An aspartate sits midway along a short stretch of the target, an antibiotic biosynthesis monooxygenase from Actinomycetes, placing a negative charge where a loop gives way to a strand of valines and threonine. Beside that strand lies a helix rich in alanine. The binder is a nanobody that meets both, mostly through its CDR3 loop.

Target sequence: MSVVVVATLTPQPGKLQQILDAFALVAPKVHDEPGCELYAAHRSANHVVIIERWSEAADLAAHAAGTPMTQLNALLRGLQSEPTDVTVLENVPFGDPLKGTIQ

Starting nanobody: QVQLVESGGGSVQAGGSLRLSCAASGRTADIYTVAWFRQAPGKERENVAVIRVGSGTTYYAESVKGRFTISRDNAKNTVYLQMNSLKPEDTAVYYCAAANYRISGLAPPELFPYWGQGTQVTVSS

Modelled complex:
Amino acid sequence: MSVVVVATLTPQPGKLQQILDAFALVAPKVHDEPGCELYAAHRSANHVVIIERWSEAADLAAHAAGTPMTQLNALLRGLQSEPTDVTVLENVPFGDPLKGTIQ
Amino acid sequence: QVQLVESGGGSVQAGGSLRLSCAASGRTADIYTVAWFRQAPGKERENVAVIRVGSGTTYYAESVKGRFTISRDNAKNTVYLQMNSLKPEDTAVYYCAAANYRISGLAPPELFPYWGQGTQVTVSS
């Protein structure tokens, strides 16, 4: 069963772009990880939000322990005002199977 | 760098109550999420409850909602699982797990890097 993750990062003042730069470096490596179906960075005024889909929970677990995530954590050191907030979700597709699933 | 020790397991008749404790030691300032899992014989580990350390926000599996309460004593770095109205199907080894990031909702066991050894709960009819 696929797993959807929403990760929200809260930058220290003035650090939003540095967080984005870290993801620019690491995201291509995450895209190459087994089971990565989506790993997409978004921003708002005060947050960076990563929306993810992994083919199964074991793939997400491997990602969490993997080299790209280790590199990302090192790059993010000192850039956040609080720990990353992670929400783990199961998609409940309603209606059209494409429009009811994150693409 | 984080050690978790469960206690409070045992045998109880159906309808009874037990309170499990999970004591954390080591780098406890890095703990942001604590969860209880259980594993019945021949079954996969099931996440039954989650608590966010800072906010105190809680999440429960439908099978235990209204009967189990997860809580935290901030002064003692201890998380509790109060289990009321116990049923024979609650019989399992209960595990405490923790993460160094904030998790909202129930999550698979692979997302938790730190685990206790487990404590047996047996509910007889």

Residues are numbered sequentially along each chain, not by an antibody scheme. All structures and outcomes here are model predictions, untested by experiment. Each candidate is made from, and compared with, the best design so far, called the incumbent.

## Candidate 1: Y101→N

Y101→N in CDR3 gives a predicted gain and is carried forward. The tyrosine rested against target V86, whereas asparagine touches both T84 and V86. Further along the loop, binder P108 picks up target A61 and binder L111 picks up A64. The smaller side chain may let CDR3 settle more snugly against strand and helix.

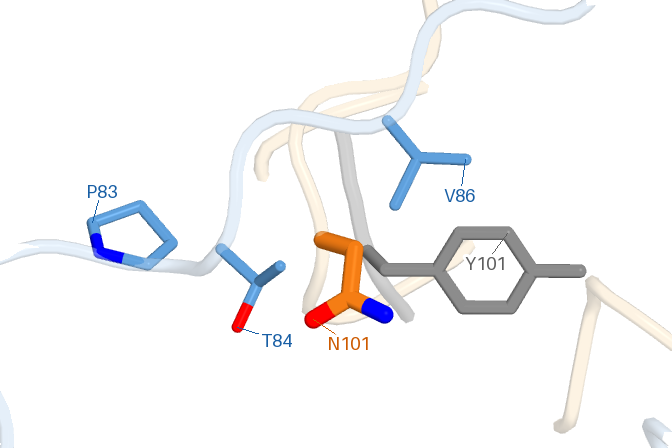
Y101→N, with the old side chain in gray, the new one in orange and target P83, T84 and V86 in blue. In every panel, a dashed line is a polar contact in that particular model; a bond that most other predictions lack is treated as absent in the text.

## Candidate 2: L106→F

With L106→F in CDR3, predicted affinity falls, and the incumbent stays. Leucine and phenylalanine both only graze target V88, so the contacts do not explain the loss.

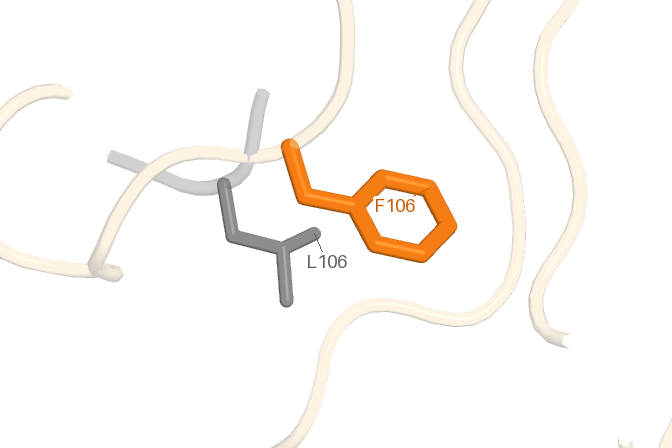
L106→F, with no target residue near enough to draw.

## Candidate 3: N101→E

N101→E leaves predicted affinity about the same, so asparagine remains. Glutamate lies against the same target residues, T84 and V86, although binder P108 loses its contact with target A61. This position seems to accept either a neutral or an acidic polar side chain.

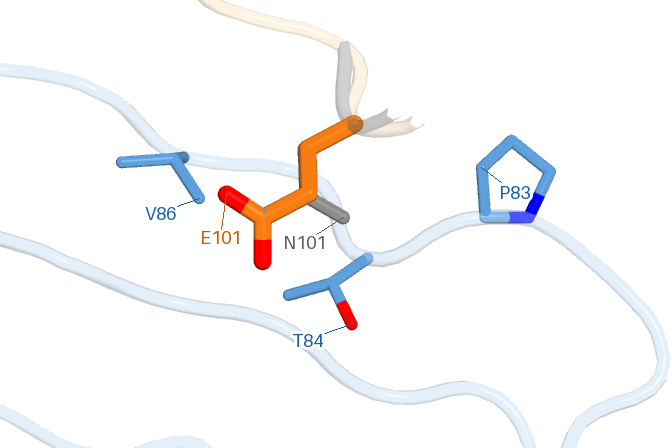
N101→E beside target P83, T84 and V86.

## Candidate 4: Y32→I and R102→M

Pairing Y32→I in CDR1 with R102→M in CDR3 brings a large predicted loss. In the incumbent, Y32 leans on target P83. Binder R102 forms a salt bridge with target E82, lies against P83 and D85, and makes backbone hydrogen bonds to T84 and V86. The mutant cannot be placed on the target with confidence. Losing the charge pair and the ring against proline could both matter, and neither mutation is kept.

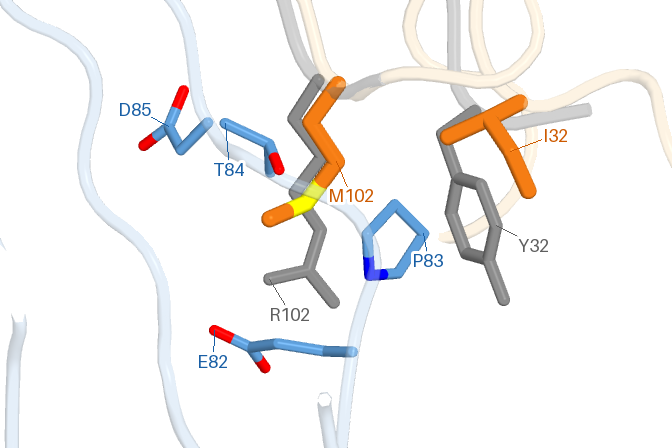
R102→M and Y32→I with target E82, P83, T84 and D85.

## Candidate 5: N100→Y and P108→M

The CDR3 mutations N100→Y and P108→M make a far poorer predicted binder and are dropped. Binder N100 only brushed target P83, while P108 sat against L60 and A61 of the target helix. The model finds no reliable binding arrangement for the mutant. Proline's compact, rigid ring may be hard to replace, but the tyrosine could share the blame.

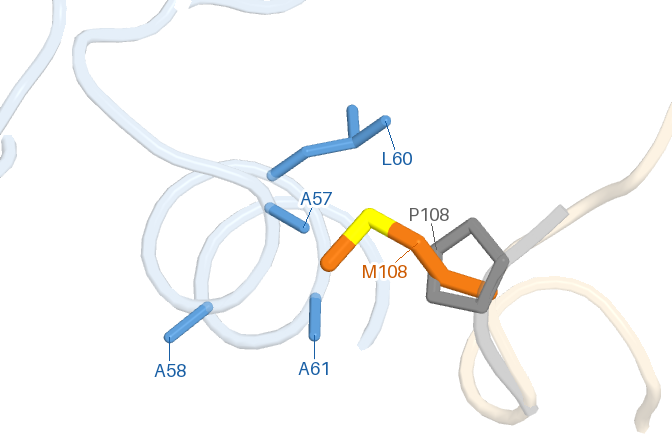
P108→M, with the variant laid onto the earlier design's pose, near target A57, A58, L60 and A61.

## Candidate 6: P108→K

With P108→K alone, predicted affinity decreases sharply, so proline stays. Its fit against target L60 and A61 gives way to an uncertain placement of the whole nanobody. A long, charged lysine probably suits this nonpolar patch poorly, and it also removes proline's restraint on the loop backbone.

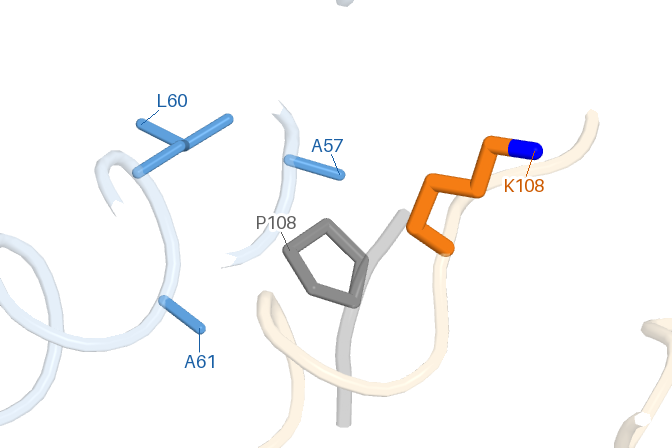
P108→K facing target A57, L60 and A61.

## Candidate 7: S104→Y and P108→W

A candidate carrying S104→Y and P108→W is much less likely to bind, by the model, and is set aside. Binder S104 had made backbone hydrogen bonds with target V86 and V88 while touching T87, and P108 had met the helix. No dependable complex emerges with the two aromatics. Replacing the proline may be enough to explain this, so the effect of tyrosine at 104 remains unknown.

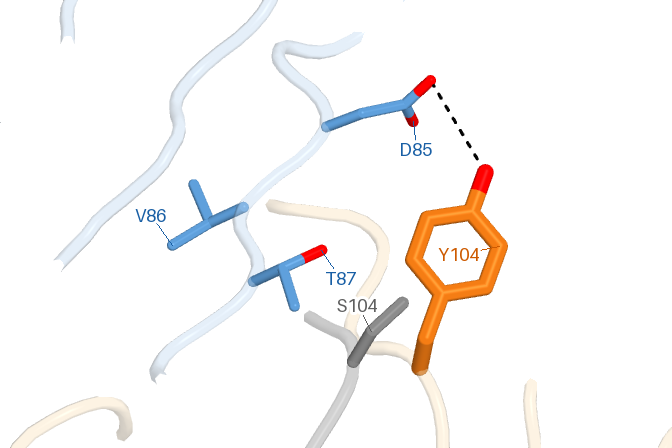
S104→Y alongside target D85, V86 and T87.

## Candidate 8: Y32→S and R102→N

Y32→S with R102→N produces a predicted loss, and the incumbent holds. Serine still touches target P83, and asparagine keeps the backbone bonds to T84 and V86. Gone are arginine's salt bridge to target E82 and its contacts with P83 and D85. Binder S104 gains a hydrogen bond to target D85, but P108 and L111 lose target A61 and A64, respectively. Backbone pairing alone appears not to make up for the original side chains.

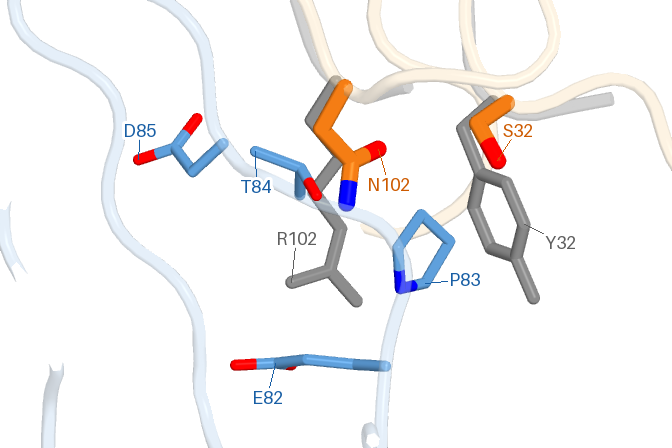
R102→N and Y32→S with target E82, P83, T84 and D85.

## Candidate 9: L106→I and L111→F

With L106→I and L111→F in CDR3, predicted affinity rises sharply, and this becomes the incumbent. Position 106 still only skims target V88. At 111, leucine touched target A64, while phenylalanine spans both L60 and A64. Alanine's small side chain plausibly leaves room for a broad ring to cover the nonpolar helix face. That makes F111 the likelier contributor, though the two mutations were not separated.

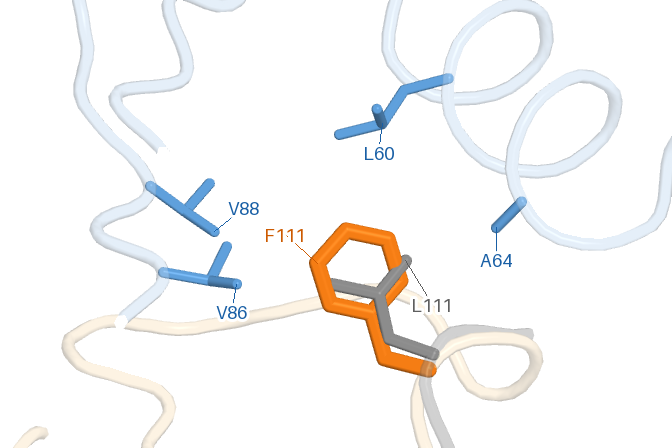
L111→F among target L60, A64, V86 and V88.

## Candidate 10: R52→Y and I103→G

Combining R52→Y in CDR2 with I103→G in CDR3 yields a poorer predicted binder, which is not kept. Arginine's salt bridge to target D85 disappears, and tyrosine finds no lasting contact. Glycine, like isoleucine, hardly reaches target V86, but may loosen the loop.

The nanobody also shifts. Its S104 loses target T87 and the backbone bond to V86, and its R102 loses D85. Binder N101 gains a contact with target V86, and binder D30 forms a salt bridge with target R77, though binder R27 comes close to that same positive charge. The new contacts apparently do not repay the disturbed strand pairing.

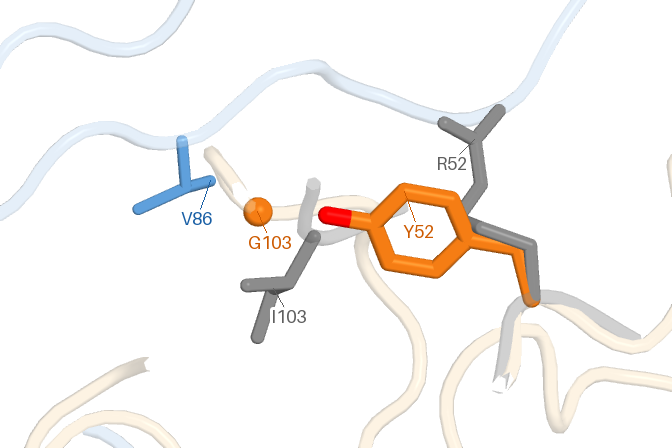
R52→Y and I103→G, with the old binder laid onto the new pose, near target V86.

## Candidate 11: Y32→D

Predicted affinity decreases with Y32→D, so tyrosine stays. Aspartate scarcely reaches target P83, where the ring had rested. Binder R52 also loses its salt bridge to target D85, and binder E110 loses target A65. A short, charged group is probably a poor substitute for an aromatic face against proline.

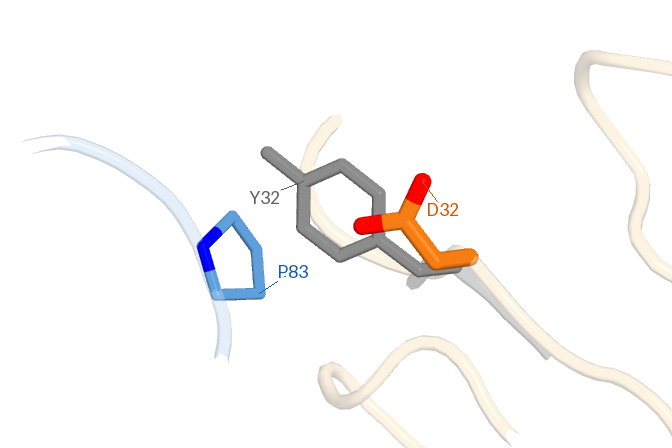
Y32→D next to target P83.

## Candidate 12: N100→Q and A107→V

N100→Q and A107→V in CDR3 together give a predicted loss and are discarded. Glutamine, like asparagine, only grazes target P83. Valine sits against target V88, which alanine had hardly reached. The contacts offer no clear cause, and they show that closer packing need not improve a design.

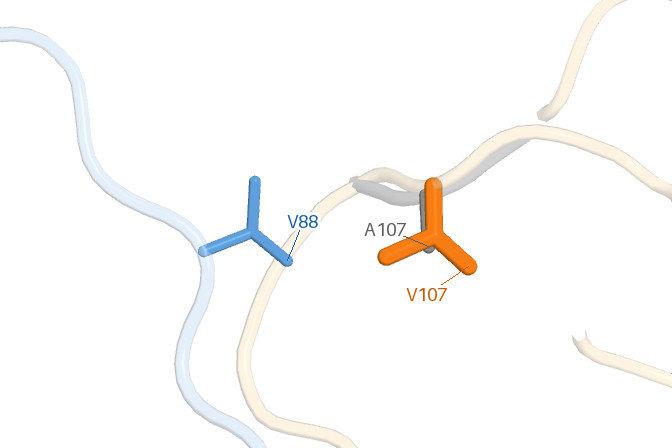
A107→V next to target V88.

## Candidate 13: Y32→R

Y32→R makes the nanobody less likely to bind, by the model, and the incumbent stands. Arginine still lies against target P83, but binder R102 loses its own contact there, and the salt bridge from binder R52 to target D85 breaks again. Since either charge at 32 has this effect, tyrosine may help hold neighboring contacts in place.

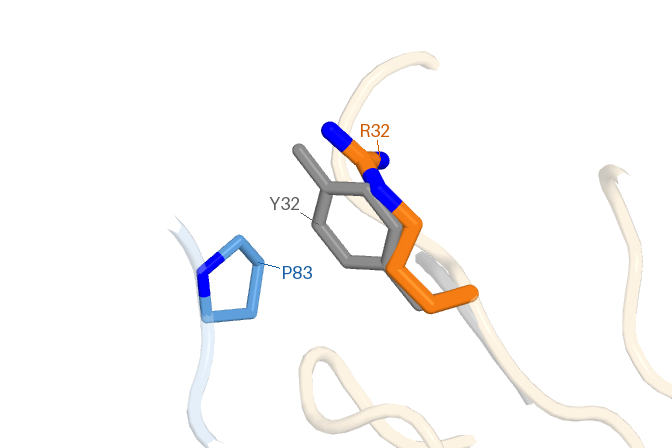
Y32→R next to target P83.

## Candidate 14: S104→N

S104→N brings no clear change in predicted affinity, and serine is retained. Asparagine preserves the backbone bonds to target V86 and V88 and the contact with T87. It adds hydrogen bonds to target D85, T87 and the V86 backbone. These may merely replace bonds that the same groups would otherwise make with water.

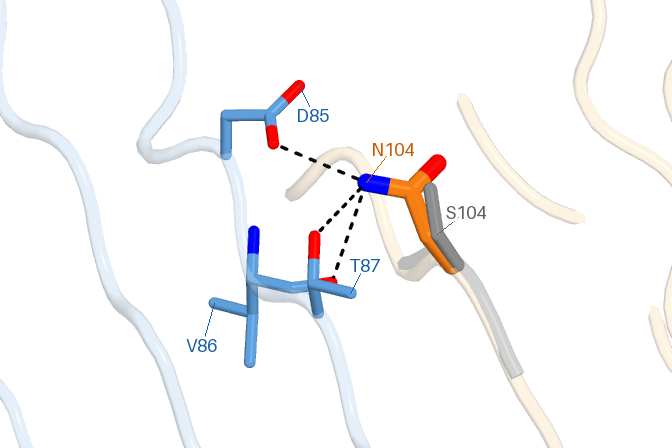
S104→N alongside target D85, V86 and T87.

## Candidate 15: F111→I

After F111→I, predicted affinity falls steeply, so phenylalanine stays. The ring had covered target L60 and A64, and with isoleucine the model cannot settle on a bound position. Being hydrophobic is evidently not enough, and the ring's reach and flat shape probably matter.

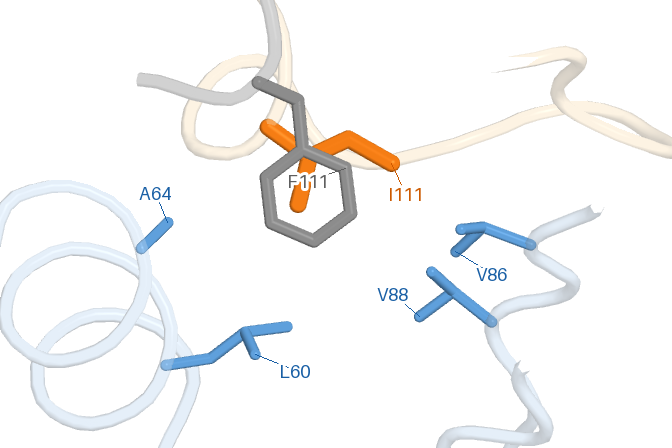
F111→I among target L60, A64, V86 and V88.

## Candidate 16: P109→K and F112→Y

P109→K and F112→Y in CDR3 make a better predicted binder, which takes over as the incumbent. Neither position touches the target consistently before or after, so direct contacts do not explain the gain. An effect on loop shape or solvent exposure is possible, from either mutation or both.

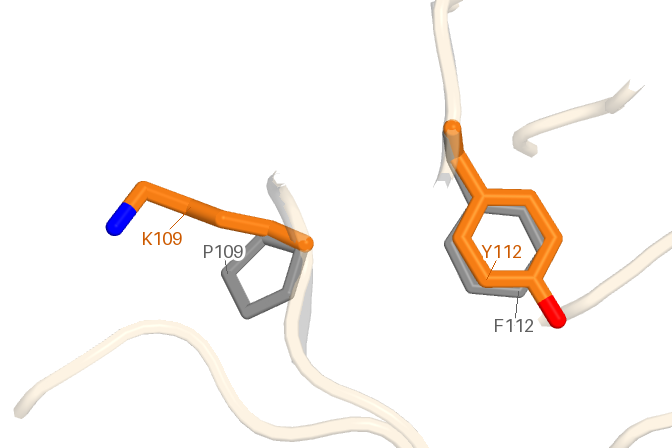
P109→K and F112→Y, with no target residue near enough to draw.

## Candidate 17: I103→V and F111→D

I103→V with F111→D causes a large predicted loss, and neither is adopted. Binder I103 only brushed target V86, while F111 in this incumbent nestles against L60, A64 and V86. The mutant has no trustworthy placement. Putting a carboxylate into that nonpolar patch is a likelier cause than shortening residue 103.

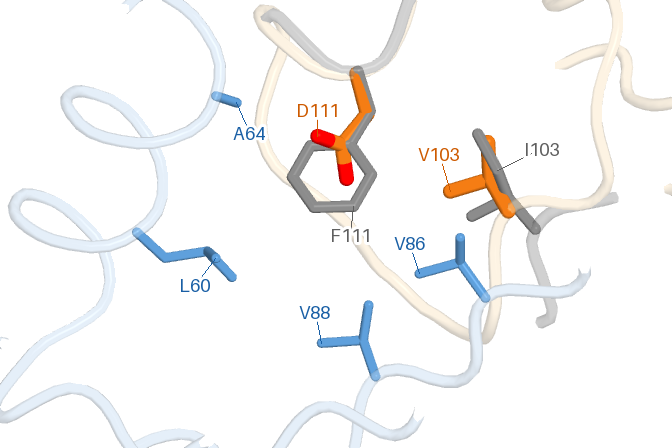
F111→D and I103→V, with the variant laid onto the earlier design's pose, near target L60, A64, V86 and V88.

## Candidate 18: E110→Y and F111→L

With E110→Y and F111→L, the design is far less likely to bind, by the model, and the incumbent remains. Binder E110 had lain along target A61 and A65, with F111 against L60, A64 and V86, but the new complex is too uncertain to read. Earlier designs docked with leucine at 111, so losing the ring may not be the whole story, and the bulky tyrosine could contribute.

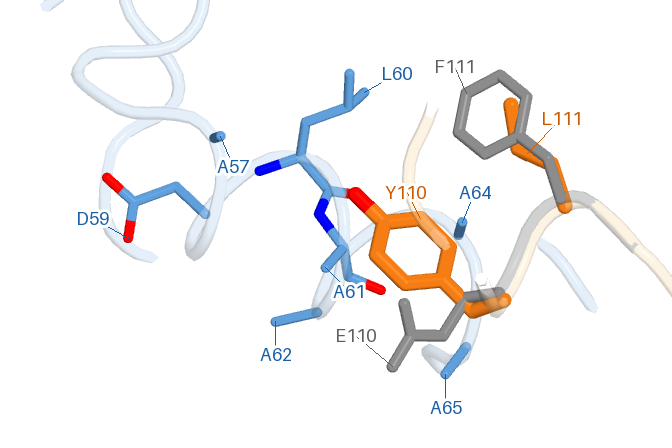
E110→Y and F111→L, with the variant laid onto the earlier design's pose, near target helix residues including L60, A61, A64 and A65.

## What this target wants

The best design is candidate 16, which carries Y101→N, L106→I, P109→K, L111→F and F112→Y. It is a far better predicted binder than the starting nanobody, and its interface is modelled with confidence.

Final nanobody: QVQLVESGGGSVQAGGSLRLSCAASGRTADIYTVAWFRQAPGKERENVAVIRVGSGTTYYAESVKGRFTISRDNAKNTVYLQMNSLKPEDTAVYYCAAANNRISGIAPKEFYPYWGQGTQVTVSS

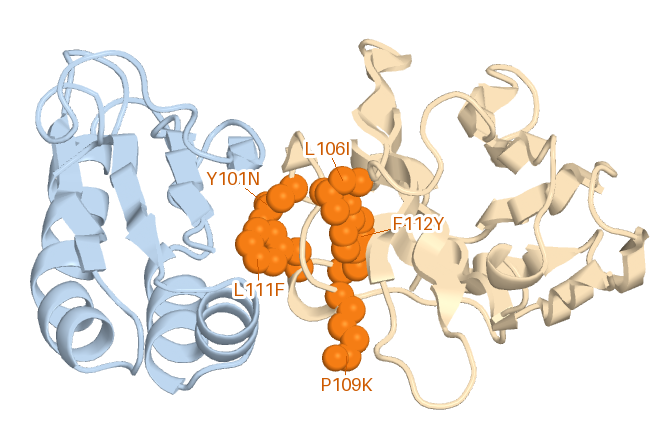
The final complex, with the target in pale blue, the binder in pale orange and side chains that differ from the start as orange spheres.

The predictions favor a CDR3 that pairs its backbone with target T84, V86 and V88 through binder positions 102 and 104. Serine and asparagine serve about equally at 104, while asparagine or glutamate suits 101. Around this pairing, the favored design has arginines at 102 and 52 to meet target E82 and D85, and a tyrosine at 32 against target P83.

On the helix side, the predictions favor a compact proline at binder 108 against target L60 and A61, and a phenylalanine at 111 bridging target L60, A64 and V86. Binder E110 lies along target A61 and A65, though it was never changed alone. The model argues against charged residues at 32, long or bulky replacements for P108, smaller or acidic side chains at 111, and combinations that remove either arginine. Extra contacts alone are no assurance of a predicted gain.